# Antibody variants against an L,D-TPase catalytic domain-containing protein

Target sequence: MRWLIALLCISVVSLSHASTAPTLRGKPVDKVLVVKSERKLHLMGRGEVLKSYRISLGKEPTGAKVREGDLRTPEGFYWIDWRKTSDKYNLSMHISYPNARDAANARKKGVSAGGMIMIHGTPLDDEYPEWFFSTLDWTEGCIAMRNADMREVWSLVQDGTLIEIRP

Starting antibody Fv, numbered sequentially along each chain: VH: EVQLVQSGAEVKKPGESLKISCKGSGYTFTLYKIGWVRQMPGKGLEWMGIISTDSSFTRYSPSFQGQVTISADKSITTAYLQWSSLKASDTAMYYCARLNGGGGMAAFDLWGQGTLVTVSS VL: DIVMTQTPLSSPVTLGQPASISCRSSQSLLDPMGDNELSWLQQRPGQPPRLLIYEASKRASGVPDRFSGSGAGTDFTLKISRVEAEDVGVYYCMQSVEPPWTFGGGTKVEIK

Structure prediction before any mutation:
Amino acid sequence: MRWLIALLCISVVSLSHASTAPTLRGKPVDKVLVVKSERKLHLMGRGEVLKSYRISLGKEPTGAKVREGDLRTPEGFYWIDWRKTSDKYNLSMHISYPNARDAANARKKGVSAGGMIMIHGTPLDDEYPEWFFSTLDWTEGCIAMRNADMREVWSLVQDGTLIEIRP
Amino acid sequence: EVQLVQSGAEVKKPGESLKISCKGSGYTFTLYKIGWVRQMPGKGLEWMGIISTDSSFTRYSPSFQGQVTISADKSITTAYLQWSSLKASDTAMYYCARLNGGGGMAAFDLWGQGTLVTVSS
Amino acid sequence: DIVMTQTPLSSPVTLGQPASISCRSSQSLLDPMGDNELSWLQQRPGQPPRLLIYEASKRASGVPDRFSGSGAGTDFTLKISRVEAEDVGVYYCMQSVEPPWTFGGGTKVEIK
Repeated sequence: MRWLIALLCISVVSLSHASTAPTLRGKPVDKVLVVKSERKLHLMGRGEVLKSYRISLGKEPTGAKVREGDLRTPEGFYWIDWRKTSDKYNLSMHISYPNARDAANARKKGVSAGGMIMIHGTPLDDEYPEWFFSTLDWTEGCIAMRNADMREVWSLVQDGTLIEIRP
Repeated sequence: EVQLVQSGAEVKKPGESLKISCKGSGYTFTLYKIGWVRQMPGKGLEWMGIISTDSSFTRYSPSFQGQVTISADKSITTAYLQWSSLKASDTAMYYCARLNGGGGMAAFDLWGQGTLVTVSS
Repeated sequence: DIVMTQTPLSSPVTLGQPASISCRSSQSLLDPMGDNELSWLQQRPGQPPRLLIYEASKRASGVPDRFSGSGAGTDFTLKISRVEAEDVGVYYCMQSVEPPWTFGGGTKVEIK
């Protein structure tokens, strides 16, 4: 209930919205859409794609995450609920995996659903250039992007933003 | 001075409403989250929930979902914890704390002085 | 929920001697960024909690170097190299890797 009220406040904060919420092409980002088959993350505003970024997925990139350790990236609806910086990977935003459906499915199978699914940057250690990571699905289930893109997404997406992850 | 200053102690009866406050100063309020932590008399710490002060997005501990309301007014750099109907079991010390996510830190690096809430019939 | 278990529950210590506090989590606290998201808090009598250590081993600003944290994964330790009178209080570990964020039950440090 409060989450829904907070989302309505975000969508209704139009008077203070222009003074506090970041915009892209004159629109606030109100949804993140990940299309796994495209390897794309789209920032959405009022039903329109505002900008798109190349991403990397988990090492098992096909199929939704169903258990801890399966190296898969989740599919479904979540929200970006908190964030942190990292000396190793630049910036990260947490995704609310598992949702109720994920948890129920894992419970039926007698397994842990896992957790700790982030959107984050690439390693900062200079061992490999960023383009190397951009050509791979290299995570254990997180969504990764190059650091410049992560900085831009970080600046445009607020905590509480809906994220949909499609196959 | 960087600080969180909470509203004063409250003595209430069961069934009454209450809203306590936590004012941040000396830093950019909207760059950090505010969490609320309960400490029952003689007991440890319990995380109640957290609010993103820029968007008012909240996340509650399951134990407190539906039991309290966390809110913020960024124009006066203040977060709130609110009950619509207090119970005697709500008697506790309540702390607000600032979450710092920078540099890999996901820790409460700044704490308010606490607000003692006493609920007795 | 990640269960945090602290030992000992009480640590009476002679002034100037070391103290060691253990925290064990029911799940790994290592996040995908490679950080162990374990904090140590100090609560002196009658005072709010104070951050001592974050990321298992990093001292917060203004914390004396007699406090040190170590460990990874599920097993963590806070050490006080030489206990001073001002160190009396309750120490809590806290995980911040997955909500709901949870605390250990606390360890009371007191002077014998």

The structures and binding effects described here may be plausible, but they are computed, not measured.

1. What do heavy F57Y and light G34L do together? The pair ranks lower than the starting design, which remains the reference. Heavy F57, in CDR-H2, lies against target W79, D81, D159 and G160, while light G34, in CDR-L1, has no steady contact. The added hydroxyl or the bulkier leucine could be responsible, but the variant has no reliable pose to tell them apart.

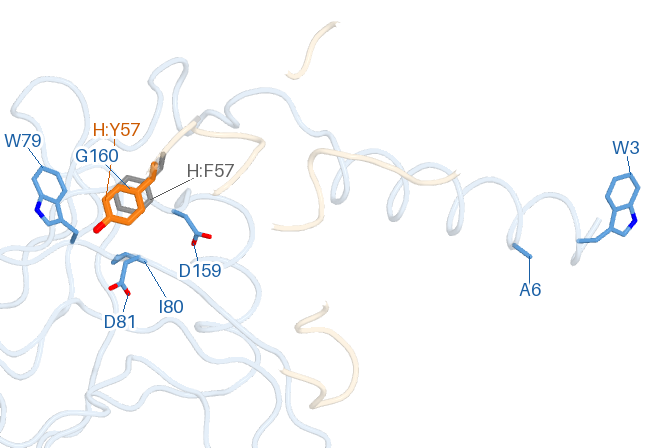
Heavy F57Y near target W79, D81, D159 and G160, with the old side chain gray, the new one orange and target residues blue. Each close-up shows one of several predicted models, with close polar atoms joined by dashes; the discussion ignores those that don't recur across predictions.

2. How does heavy G104D fare in CDR-H3? Predicted binding is weaker. The glycine hydrogen-bonds through its backbone to T85, on a target strand. The aspartate's placement is uncertain, but such a close backbone approach may leave little room for a side chain.

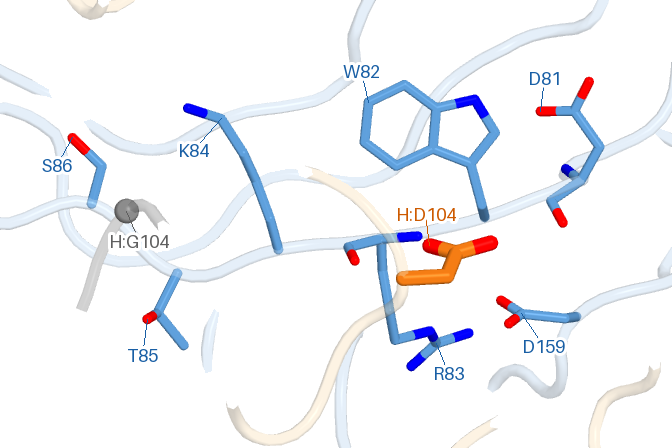
Heavy G104D, laid onto the reference pose, near target K84, T85 and S86.

3. What if heavy M105E is combined with light M33L? This variant comes out behind in the prediction. Heavy M105, in CDR-H3, has no stable target contact, whereas light M33, in CDR-L1, nestles among target K84, S86, Y89, S92 and H120. One replacement adds charge and the other adds branching. The new contacts are unresolved, and this trial alone cannot assign the loss to either.

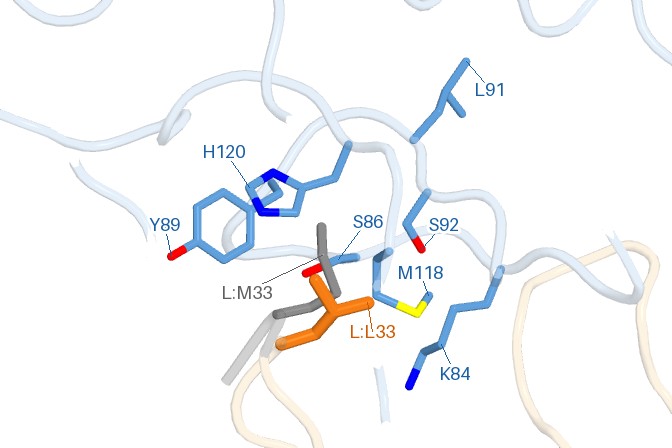
Light M33L among target K84, S86, Y89, S92 and H120.

4. What is the effect of light W101Y in CDR-L3? The antibody is predicted to bind more weakly. The tryptophan rests against target W82, and tyrosine's smaller ring may cover that side chain less well, though no dependable pose confirms this.

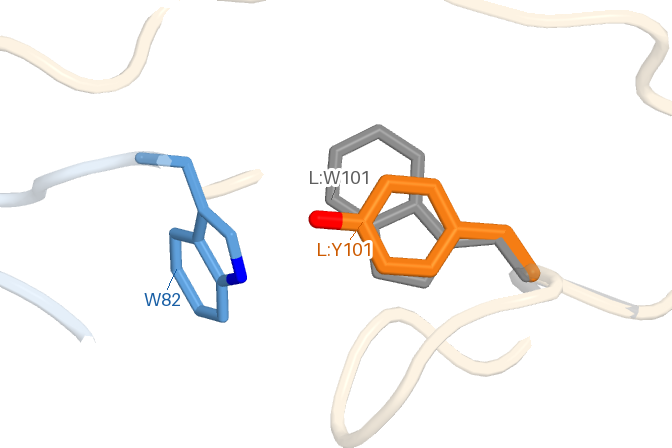
Light W101Y, laid onto the reference pose, beside target W82.

5. How do heavy K33W and light E98Q fare as a pair? The variant is less likely to bind, by the model. Heavy K33, in CDR-H1, touches target W82 and forms a salt bridge with D159. Light E98, in CDR-L3, lies against target G115 and M116 and hydrogen-bonds to H94 and the M116 backbone. Both replacements remove a charge, and tryptophan cannot keep the salt bridge, but the pose is uncertain and either could matter.

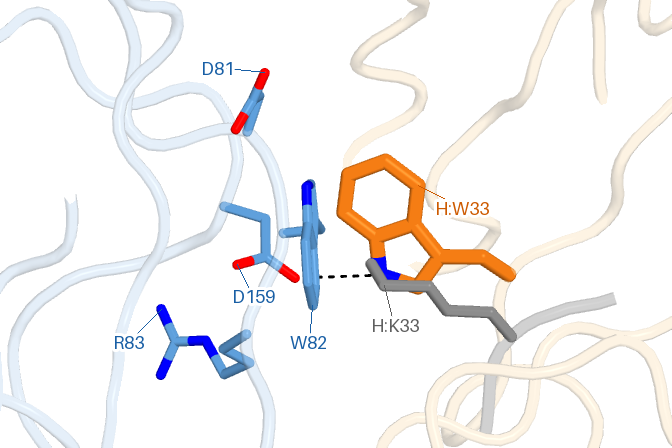
Heavy K33W near target D81, W82, R83 and D159.

6. What about a longer acidic side chain, with heavy G104E? It ranks lower than the reference and cannot be placed with confidence. Since aspartate also falls behind, the backbone approach to target T85 may depend on glycine's small size or flexibility, or may be incompatible with negative charge.

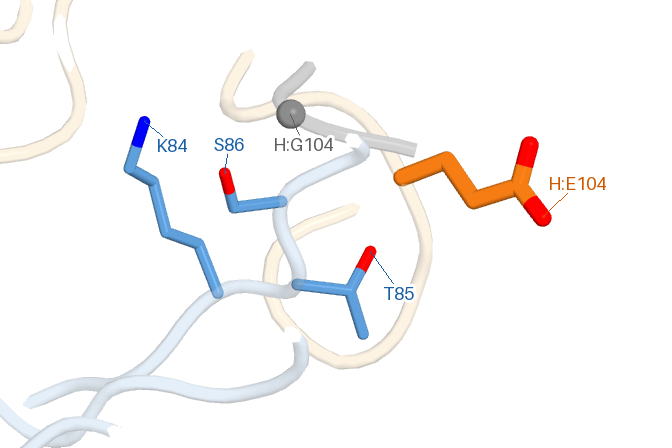
Heavy G104E, laid onto the reference pose, near target K84, T85 and S86.

7. What does light L30Y do in CDR-L1? Predicted binding is weaker. The leucine only grazes target M116, and the tyrosine has no reliable placement, so the contacts do not explain this result.

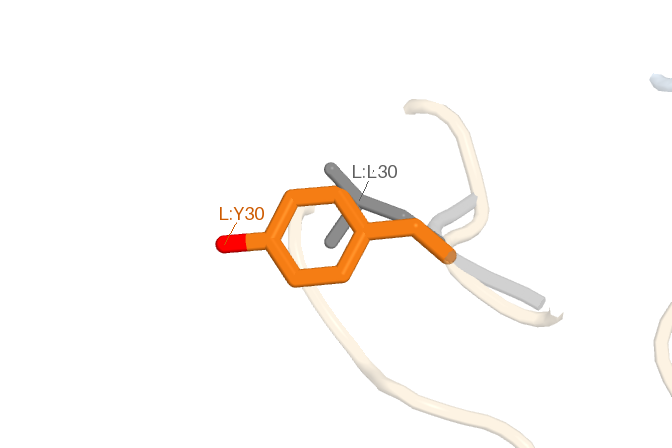
Light L30Y, with no target residue close enough to be drawn.

8. How does light E98S compare with the reference? It comes out behind in the prediction. Serine is probably too short to reproduce glutamate's hydrogen bonds to target H94 and the M116 backbone, although the variant's own contacts are unresolved.

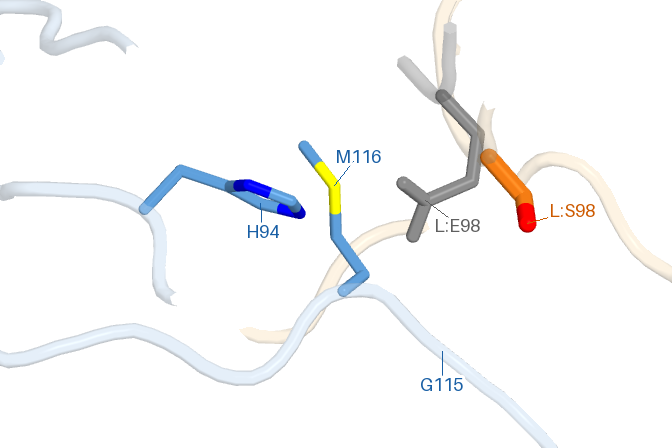
Light E98S near target H94, G115 and M116.

9. What happens with light M33L alone? It is predicted to bind more tightly and becomes the reference. Leucine keeps methionine's contacts with target K84, S86, Y89, S92 and H120 and adds M118, suggesting that a branched nonpolar side chain fits this pocket better. This also points to heavy M105E as the liability in trial 3.

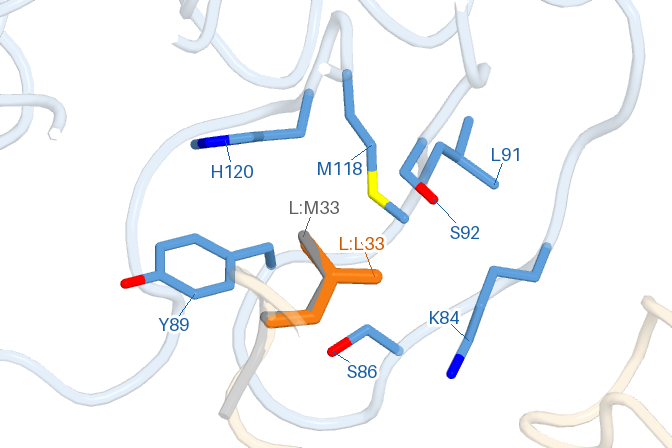
Light M33L among target K84, S86, Y89, S92, M118 and H120.

10. What if the same position turns polar, with light L33Q? The variant ranks far lower, so leucine stays. No trustworthy pose emerges, but glutamine would put an amide where leucine meets target Y89, M118 and H120. Burying that group without suitable hydrogen-bond partners is probably costly.

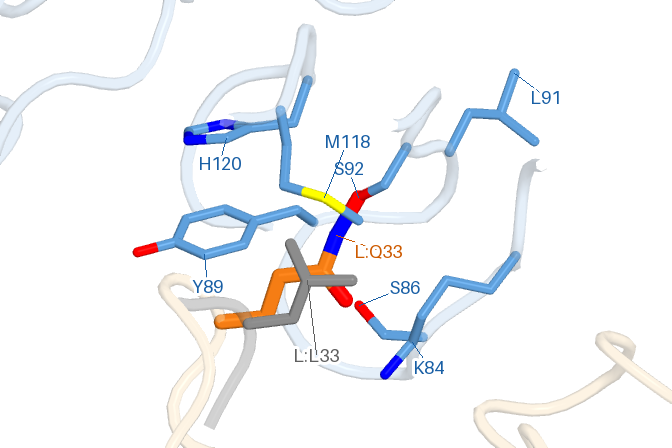
Light L33Q among target K84, Y89, S92, M118 and H120.

11. What comes of pairing heavy K33W with heavy G104D? Predicted binding is much weaker. In the reference, heavy K33 touches target W82, bridges to D159 and hydrogen-bonds to the D81 backbone, while the backbone of heavy G104 bonds to target T85. The new arrangement is uncertain. Heavy G104D already ranks lower alone in trial 2, so the tryptophan's share of the loss is unknown.

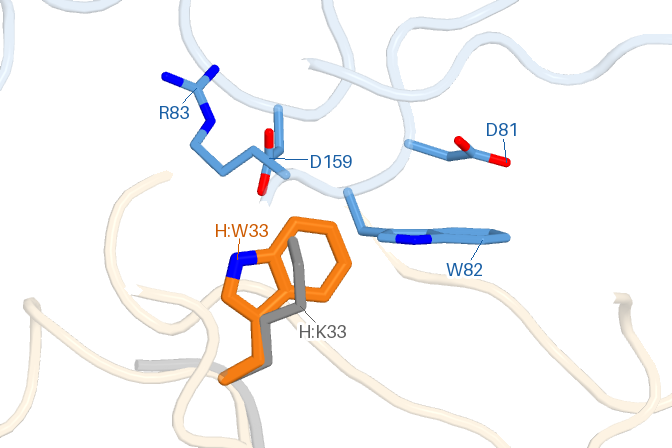
Heavy K33W, laid onto the reference pose, near target D81, W82 and D159.

12. How does heavy A106L fare in CDR-H3? It comes out far ahead in the prediction and joins light M33L in the reference. Alanine makes no steady contact, whereas leucine reaches target W82. Extra nonpolar contact with this aromatic side chain appears to outweigh the loss of a hydrogen bond from the heavy G103 backbone to target T85.

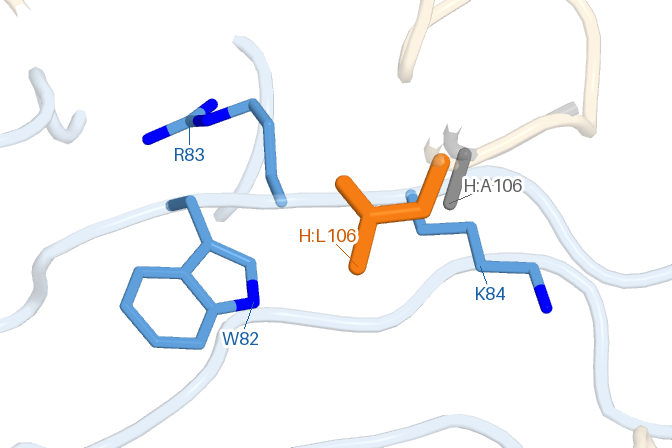
Heavy A106L near target W82, R83 and K84.

13. What follows from heavy S55T together with light G34E? The pair ranks higher, and both replacements enter the reference. In CDR-H2, threonine keeps serine's hydrogen bond to the target D159 backbone and adds contact with Q158. In CDR-L1, glycine's backbone hydrogen bond to target K88 gives way to a glutamate that lies along K88 and Y89 and hydrogen-bonds to Y89. Elsewhere, heavy G103 gains backbone bonds to target T85 as heavy G101 and G104 lose such bonds, heavy L106 reaches target K84, and light D31 loses its salt bridge to that lysine. Either replacement could supply the gain.

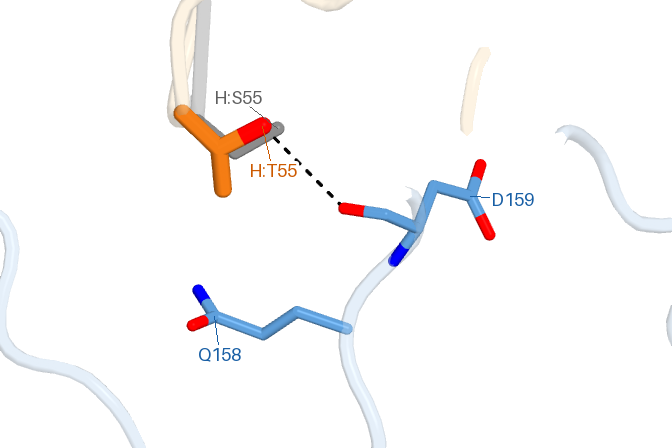
Heavy S55T beside target Q158 and D159.

14. What do heavy F57V and heavy G102D do together? The variant is predicted to bind much more weakly, and the reference stands. Valine retains contact with target G160 but loses phenylalanine's reach to W79, D81 and D159. In CDR-H3, heavy G102 brushes target R83, T85 and W154, while aspartate brushes only T85. The loop's backbone bonds also rearrange, and light E37 packs less closely against target K84. Losing the aromatic ring is a plausible cause, but its effect is not isolated.

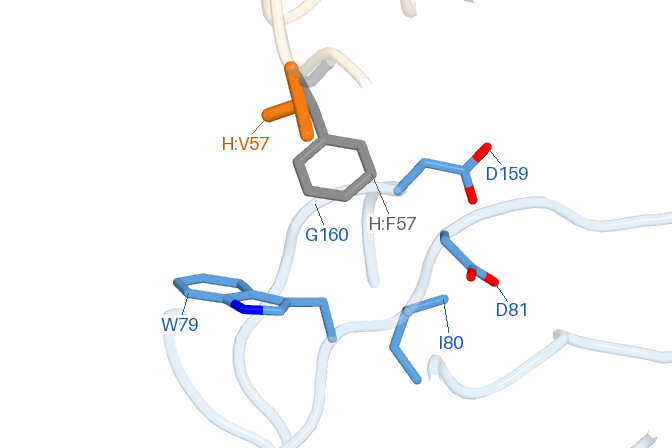
Heavy F57V near target W79, D81, D159 and G160.

The best design overall comes from trial 13 and carries heavy S55T and A106L with light M33L and G34E. It ranks far higher than the start, and its interface is predicted with confidence.

Its sequence: VH: EVQLVQSGAEVKKPGESLKISCKGSGYTFTLYKIGWVRQMPGKGLEWMGIISTDTSFTRYSPSFQGQVTISADKSITTAYLQWSSLKASDTAMYYCARLNGGGGMLAFDLWGQGTLVTVSS VL: DIVMTQTPLSSPVTLGQPASISCRSSQSLLDPLEDNELSWLQQRPGQPPRLLIYEASKRASGVPDRFSGSGAGTDFTLKISRVEAEDVGVYYCMQSVEPPWTFGGGTKVEIK

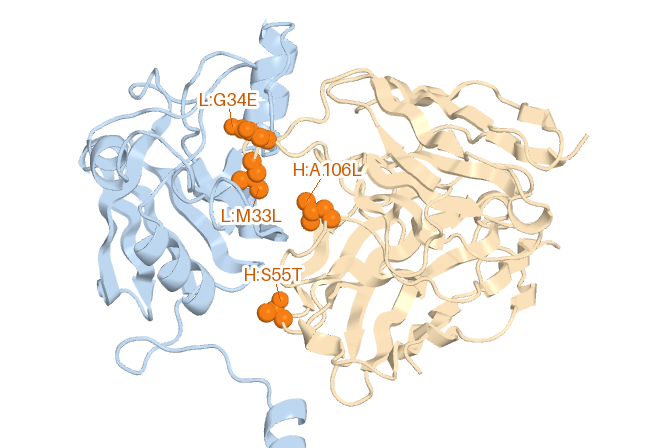
The whole final complex, with the target pale blue, the antibody pale orange and the side chains that differ from the start as orange spheres.

What does this target want from a binder? The predictions favor nonpolar side chains around target W82 and in the pocket lined by target Y89, M118 and H120. Leucine at heavy 106 suits the former, alongside light P99 and W101, and leucine at light 33 suits the latter. Each leucine is supported by a single replacement. Heavy F57 adds an aromatic face by target W79, while light P32 and V97 cover target M116.

Around these patches, the modelled interface pairs opposite charges: heavy K33 with target D159, heavy R59 with target D81, and light D35, E37 and E55 with target K84. The glycine-rich CDR-H3 offers its backbone to target T85, and heavy T55 and light E34 are favored as a pair.

The predictions argue against acidic side chains at heavy 104 and probably heavy 105, glutamine at light 33, serine at light 98, and tyrosine at light 30 or 101. Keeping heavy K33 and F57 also looks prudent, though their replacements are tested only alongside others.